Engineer: The target is UPF0125 protein GCM10010995_14640, from Fastidiosibacteraceae.

Target sequence: MKVEVIYANPQEQKLYQLECDKNTTVRDVITQSGVLSDFPEIDLMTQSIGIYSEVVTLDHIVKPDDRIEIYRKLIIDPKDARRIRAEEKRKKDGLKLFGA

Starting binder: LLEKYKNVLKLAKEAIAELKKEPQSEYIEINLKKHRKQKKVLEKAIKEGTSLSEVKKEVKQPHLEAFIAAAKIGAQPDPEIMALERKVMRALR

Modelled complex:
């Protein structure tokens, strides 16, 4: 069956496509994809993993056409998320100060 | 099948409405663009009778594009925003 892995950071993005047997775990798919070699900063003990925005465990059994998403650090508190979004807007507005 | 597409369309519209309540930011605009594309996919599928397998492919592409775009701006994933996408994708299964 076909499955995908996606990881991205601000500098680089890579989509992996591989075939695996039934009863293959998320851990095995990630390991077999080569993403850990390409992105050494990934730490499966601390980073959340999801499938179409649903967080799953490393022991989760993949289904056909699943896309495994390796998330950068999640925002846990909604108040922090709102504050961080406001800071991103402020940075963007600062860059527009020199509009031509 | 039509009932499924109508439910998914409803969820995409609700996601857009929830995102409009948030302060404007690049992260929110990325997610608005995603759900607006998903809305258009479902509107077309209802009108033309698009197959489920084709609709699934077309809905997944905006999600991938938004994932990459958010990473490029260094945005951290927001569980409340992720929940909006999760509802859409679950309904399409």
């Amino acid at each position: 069956m076909k499955v995908e892995v996606i990881y991205a950071n601000p500098q680089e993005q890579k989509l992996y496509q591989l075939e695996c047997d039934k009863n293959t775990t998320v851990r095995d798919v990630i390991t077999q994809s080569g993403v850990l070699s390409d992105f050494p900063e990934i730490d499966l003990m601390t980073q959340s993993i999801g499938i179409y925005s649903e967080v799953v465990t490393l022991d989760h059994i993949v289904k056909p056409d699943d896309r495994i998403e390796i998330y950068r650090k999640l925002i846990i508190d909604p108040k922090d998320a709102r504050r961080i979004r406001a800071e991103e807007k402020r940075k963007k507005d600062g860059l527009k100060l020199f509009g031509a | 099948l039509l009932e499924k597409y109508k439910n998914v369309l409803k969820l995409a519209k609700e996601a857009i409405a929830e995102l409009k309540k948030e302060p404007q930011s690049e992260y929110i605009e990325i997610n608005l663009k995603k759900h607006r594309k998903q809305k258009k996919v479902l509107e077309k599928a209802i009108k033309e009778g698009t197959s489920l397998s084709e609709v699934k492919k077309e809905v997944k592409q905006p999600h991938l594009e938004a994932f990459i775009a958010a990473a490029k701006i260094g945005a951290q994933p927001d569980p409340e925003i992720m929940a909006l996408e999760r509802k859409v994708m679950r309904a399409l299964r």

Analyst: Every structure and binding outcome here is predicted, not measured.

Engineer: The first trial is K72→I + P77→K. Binder K72 grazes target N9 and P10, while P77, in a loop, rests on target Y71 and L74 and forms a backbone hydrogen bond with I75. Does this strengthen or weaken the complex?

Analyst: It weakens the predicted complex greatly, leaving no reliable pose. Losing the rigid, well-packed proline is a plausible cause, though neither substitution is tested alone.

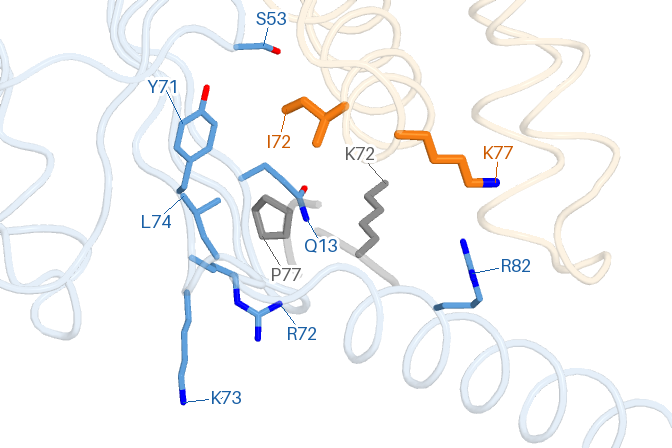
K72→I + P77→K overlaid on the starting pose, with old side chains gray, new ones orange and target residues, including Q13, Y71 and L74, blue. Only one of the repeated predictions is pictured each time, with dashes for its possible hydrogen bonds; a bond that most other predictions lack is treated as absent in the text.

Engineer: Next is H63→K + K72→L + Q76→Y + R90→Y. H63 touches target Y52 and hydrogen-bonds to E69, K72 grazes N9 and P10, Q76 touches target I75, and R90 forms a salt bridge with target E54. True or false: it binds less well than the parent sequence.

Analyst: True, predicted binding is far poorer. K63 pairs with target E69, L72 meets P10, and Y76 and Y90 hydrogen-bond to target S48 and E54, respectively. However, the pose shifts, separating binder K60 and F67 from target Y52 and A8. The new contacts apparently cannot offset the disturbed packing.

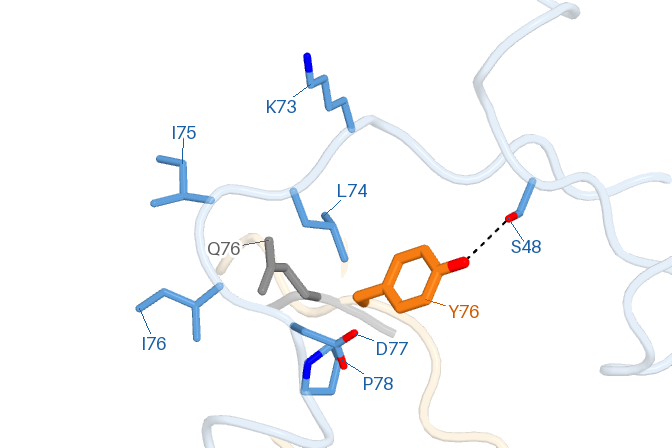
Q76→Y beside target S48, L74, D77 and P78.

Engineer: In binder helix 3, L64 touches target I6 and R67, and F67 spans target I6, Y7, A8, E69 and Y71. If built, would L64→M + F67→I beat the parent sequence?

Analyst: Probably not; it is predicted to fall far short. M64 keeps only target R67, and I67 only E69. Both lose target I6, suggesting that covering this hydrophobic strand residue matters.

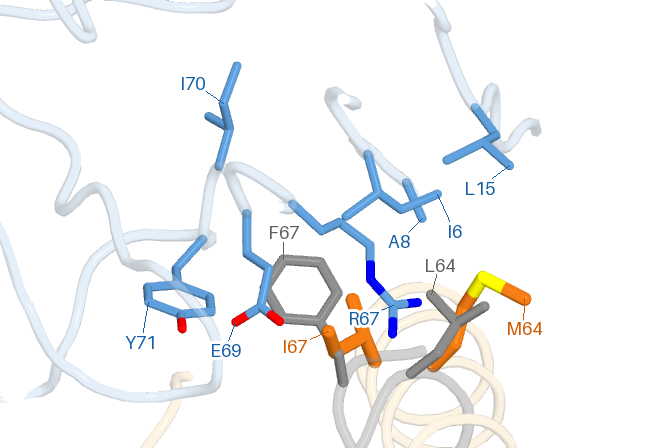
L64→M + F67→I near target I6, R67, E69 and Y71.

Engineer: Does K34→M + K60→H strengthen or weaken the complex? K34, in helix 2, has no steady target contact. K60, in helix 3, lies against target Y52, hydrogen-bonds to it, and makes a backbone hydrogen bond with target R67.

Analyst: It strengthens the predicted complex, and this becomes the parent sequence. H60 keeps the Y52 packing and R67 bond, M34 stays off the interface, and binder A75 gains a backbone hydrogen bond with target R72. A compact ring may suit the tyrosine better than flexible lysine does, but M34 could also contribute.

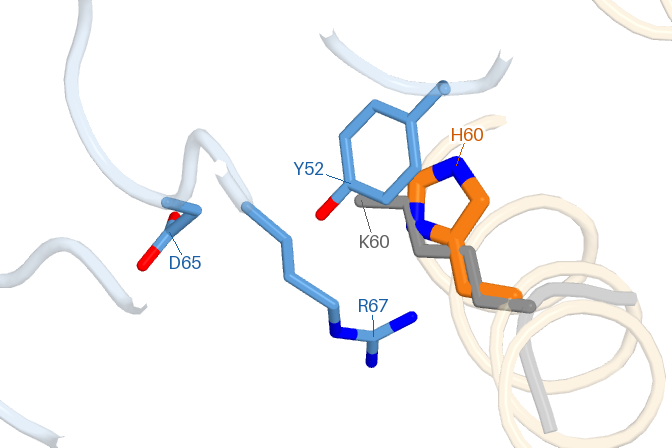
K60→H beside target Y52, D65 and R67.

Engineer: Now F67→V + R86→T. F67 covers the target patch around I6 and Y71, and R86, in helix 4, touches target S53 and E54. True or false: binding falls below the parent sequence's.

Analyst: True, by a wide predicted margin. T86 keeps target E54 and hydrogen-bonds to the S53 backbone, but V67 scarcely reaches I6 and E69, and binder A75 loses its bond. Valine is probably too small to replace the ring.

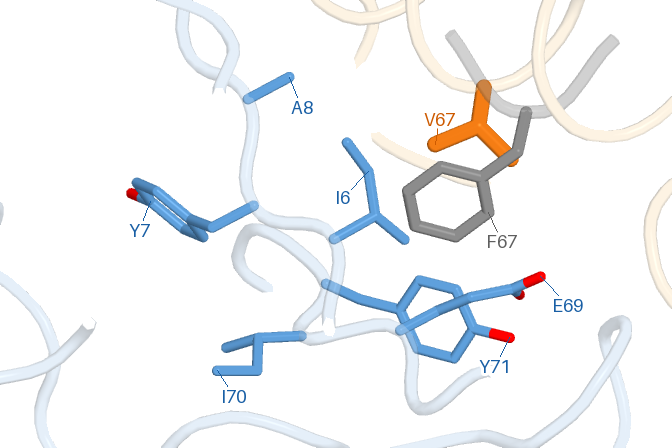
F67→V against target I6, A8, E69 and Y71.

Engineer: In the parent sequence, K72 touches target Q13 and the terminal R93 touches target E54. Would K72→H + R93→P bind better?

Analyst: Probably not; it is expected to fall short. H72 meets target P10 and hydrogen-bonds to Q13, while P93 makes no lasting contact. Removing a positive charge near E54 may cost more than histidine adds.

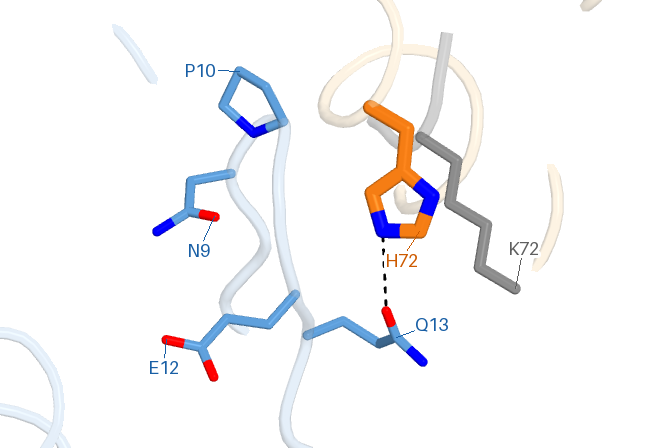
K72→H near target N9, P10 and Q13.

Engineer: Take L64→Y + R86→M + M89→Y + R90→I. L64 sits on target I6 and R67, M89 on Y52, and both arginines contact target E54. Is the complex stronger or weaker?

Analyst: Much weaker, in the prediction. The tyrosines keep their predecessors' partners and M86 still touches E54, but I90 loses the salt bridge. Stripping positive charge from beside that glutamate is a likely contributor.

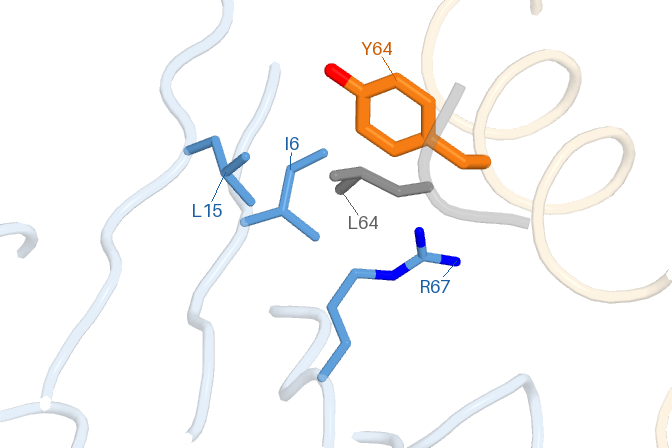
L64→Y beside target I6, L15 and R67.

Engineer: Next is I68→T + G74→E + R90→F + R93→M. I68 touches target I6 and Q13, G74 skims target P10 and R72, and both arginines meet E54. True or false: this no longer matches the parent sequence.

Analyst: True, modelled binding drops sharply. Although E74 rests on target P10, T68 loses target I6, and neither F90 nor M93 holds E54. Lost hydrophobic cover and lost charge pairing could both matter.

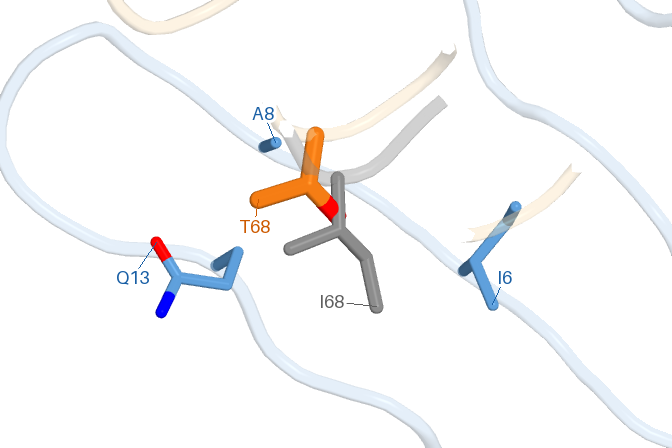
I68→T near target I6, A8 and Q13.

Engineer: Would F67→W + R86→E + R90→K + R93→M outdo the parent sequence? It replaces the ring over target I6 and the arginines around target E54.

Analyst: Probably not; it is predicted to be far worse, with no dependable pose from which to read contacts. Tryptophan might be too bulky, and E86 might repel target E54.

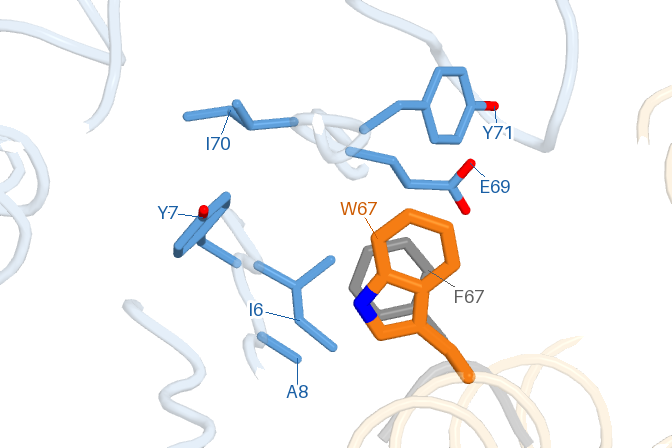
F67→W with target I6, A8, E69 and Y71.

Engineer: What about F67→M + P77→I? F67 covers that same target patch, and P77 currently touches target L74. Does it strengthen or weaken the complex?

Analyst: It weakens the modelled complex. I77 touches target Y71 and L74 and makes backbone hydrogen bonds with K73 and I75, but M67 retains only target I6 and E69. Binder I68, K72 and A75 also lose contacts. Methionine seems to lack the ring's breadth.

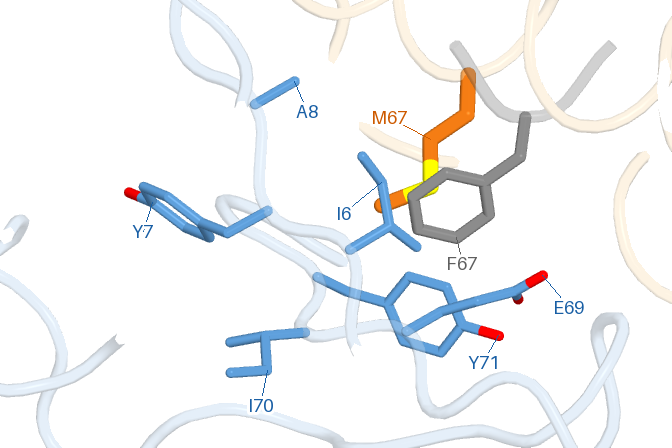
F67→M against target I6, Y7, A8 and E69.

Engineer: Now A71→L + E85→R + R86→E + R90→L. A71 sits against target A8 and N9, E85 grazes target S53, and R86 and R90 contact E54. True or false: it binds less well.

Analyst: True, far less well by prediction. L71 trades target N9 for R72, and R85 hydrogen-bonds to S53. Target E54 now faces a glutamate and a leucine with no salt bridge, which is probably unfavorable.

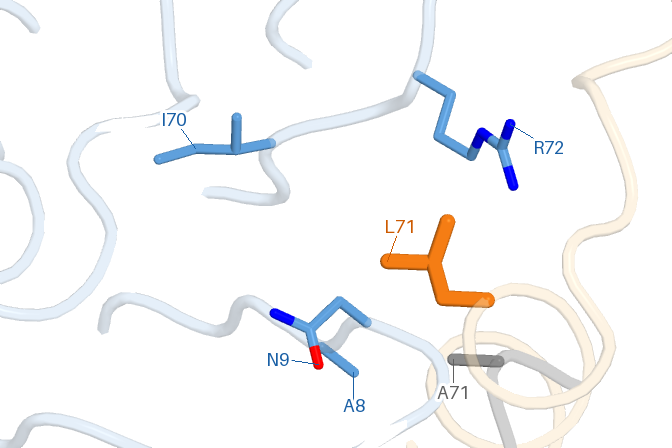
A71→L beside target A8, N9 and R72.

Engineer: Would L64→Q + F67→L + K72→I + E85→D beat the parent sequence? L64 and F67 share target I6, K72 touches target Q13, and E85 skims S53.

Analyst: Probably not; it is expected to trail badly. Q64 and D85 add hydrogen bonds to target R67 and S53, and I72 keeps Q13, but L67 loses target Y7, A8 and Y71. Exposed hydrogen bonds compete with water, so they may repay little of the lost packing.

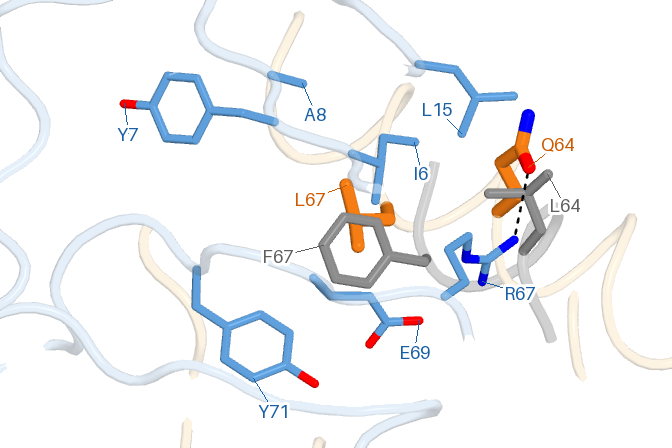
L64→Q + F67→L near target I6, R67, E69 and Y71.

Engineer: Consider H60→V + K72→Y + R86→T + R93→K. H60 engages target Y52 and R67, K72 touches Q13, and the arginines touch E54. Stronger or weaker?

Analyst: Weaker, as computed. V60 keeps target Y52 without the R67 bond, Y72 only brushes N9 and P10, and K93 loses E54. T86 hydrogen-bonds to the target's S53 backbone, but the scattered losses seem to outweigh that.

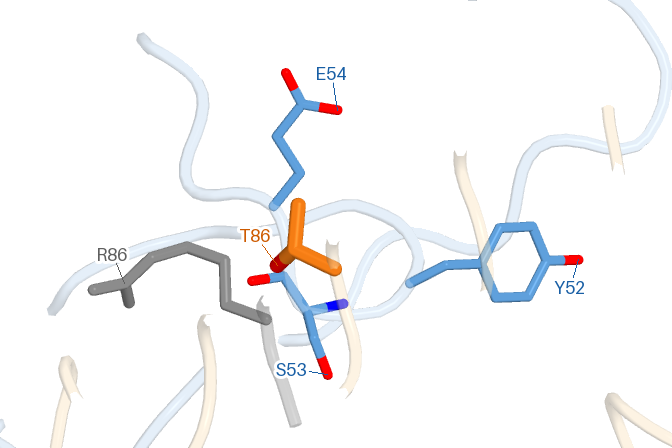
R86→T beside target Y52, S53 and E54.

Engineer: Next is H60→N + F67→L + P79→A + R86→W. On the target, the old residues respectively touch Y52 and R67, cover the I6 patch, graze P78, and meet S53 and E54. True or false: binding suffers.

Analyst: True, the predicted loss is large. N60 hydrogen-bonds to target R67 but leaves Y52, and L67 holds only I6 and E69. W86 keeps its partners, A79 bonds to the target's I75 backbone, and contacts appear with target E88 and K92. Peripheral gains apparently cannot replace central packing.

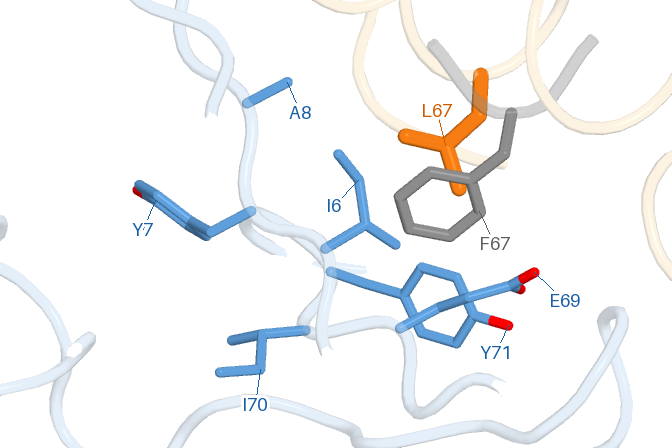
F67→L against target I6, A8, E69 and Y71.

Engineer: Would L1→S + A12→V + H35→Y + Q76→N beat the parent sequence? Only Q76 has steady target contact, resting on I75 and hydrogen-bonding to its backbone.

Analyst: Most likely, yes; predicted binding improves, making this the parent sequence. N76 lies against target L74 instead, and the others remain off the interface. The contacts don't explain the gain, and no substitution can be singled out.

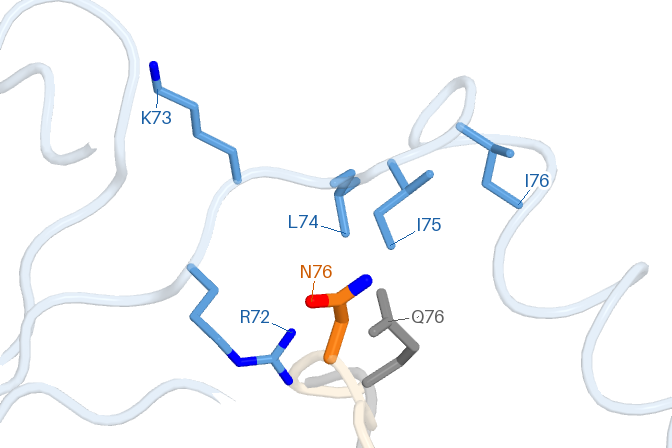
Q76→N near target K73, L74 and I75.

Engineer: Does H60→W + L64→F + F67→V + R86→A strengthen or weaken the complex? H60 engages target Y52 and R67, L64 touches I6 and R67, F67 covers target I6, E69 and Y71, and R86 touches E54.

Analyst: It greatly weakens the predicted complex, and the pose shifts. W60, F64 and A86 retain packing, but position 60 loses its hydrogen bonds and V67 only grazes target E69. Larger neighbors seemingly cannot make up for the missing ring.

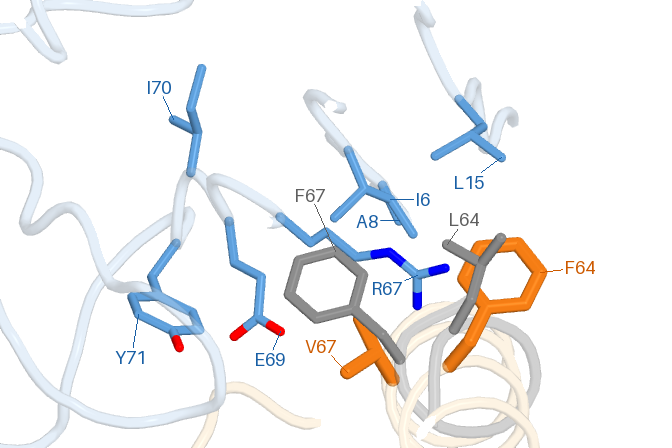
L64→F + F67→V near target I6, R67, E69 and Y71.

Engineer: Which design comes out best overall?

Analyst: The one carrying L1→S + A12→V + K34→M + H35→Y + K60→H + Q76→N. It is predicted to bind far better than the start, with a confidently modelled interface.

Final binder: SLEKYKNVLKLVKEAIAELKKEPQSEYIEINLKMYRKQKKVLEKAIKEGTSLSEVKKEVHQPHLEAFIAAAKIGANPDPEIMALERKVMRALR

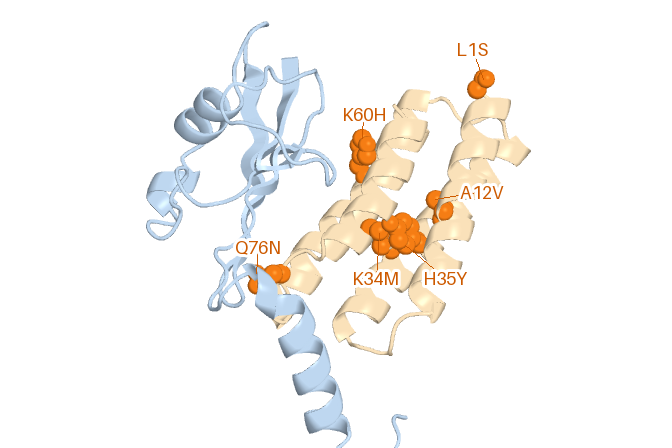
The final complex, with the target pale blue, the binder pale orange and side chains that differ from the start as orange spheres.

Engineer: What does this target want from a binder?

Analyst: The predictions favor a hydrophobic face on helix 3, with L64, F67, I68 and a small A71 covering the target's strands around I6 and A8. Phenylalanine at 67 looks central: every variant replacing it fares worse, though always alongside other substitutions. Nearby, binder H60 and H63 combine ring packing on target Y52 with hydrogen bonds.

In the following loop, the favored design uses A75, N76 and P77 to meet target R72, L74 and Y71. On helix 4, it places M82 against target S53 and Y71, M89 against Y52, and R86 and R90 beside the acidic E54.

The predictions argue against shrinking the central hydrophobic side chains, making the neighbors of target E54 neutral or acidic, and trading central packing for extra hydrogen bonds at the edges.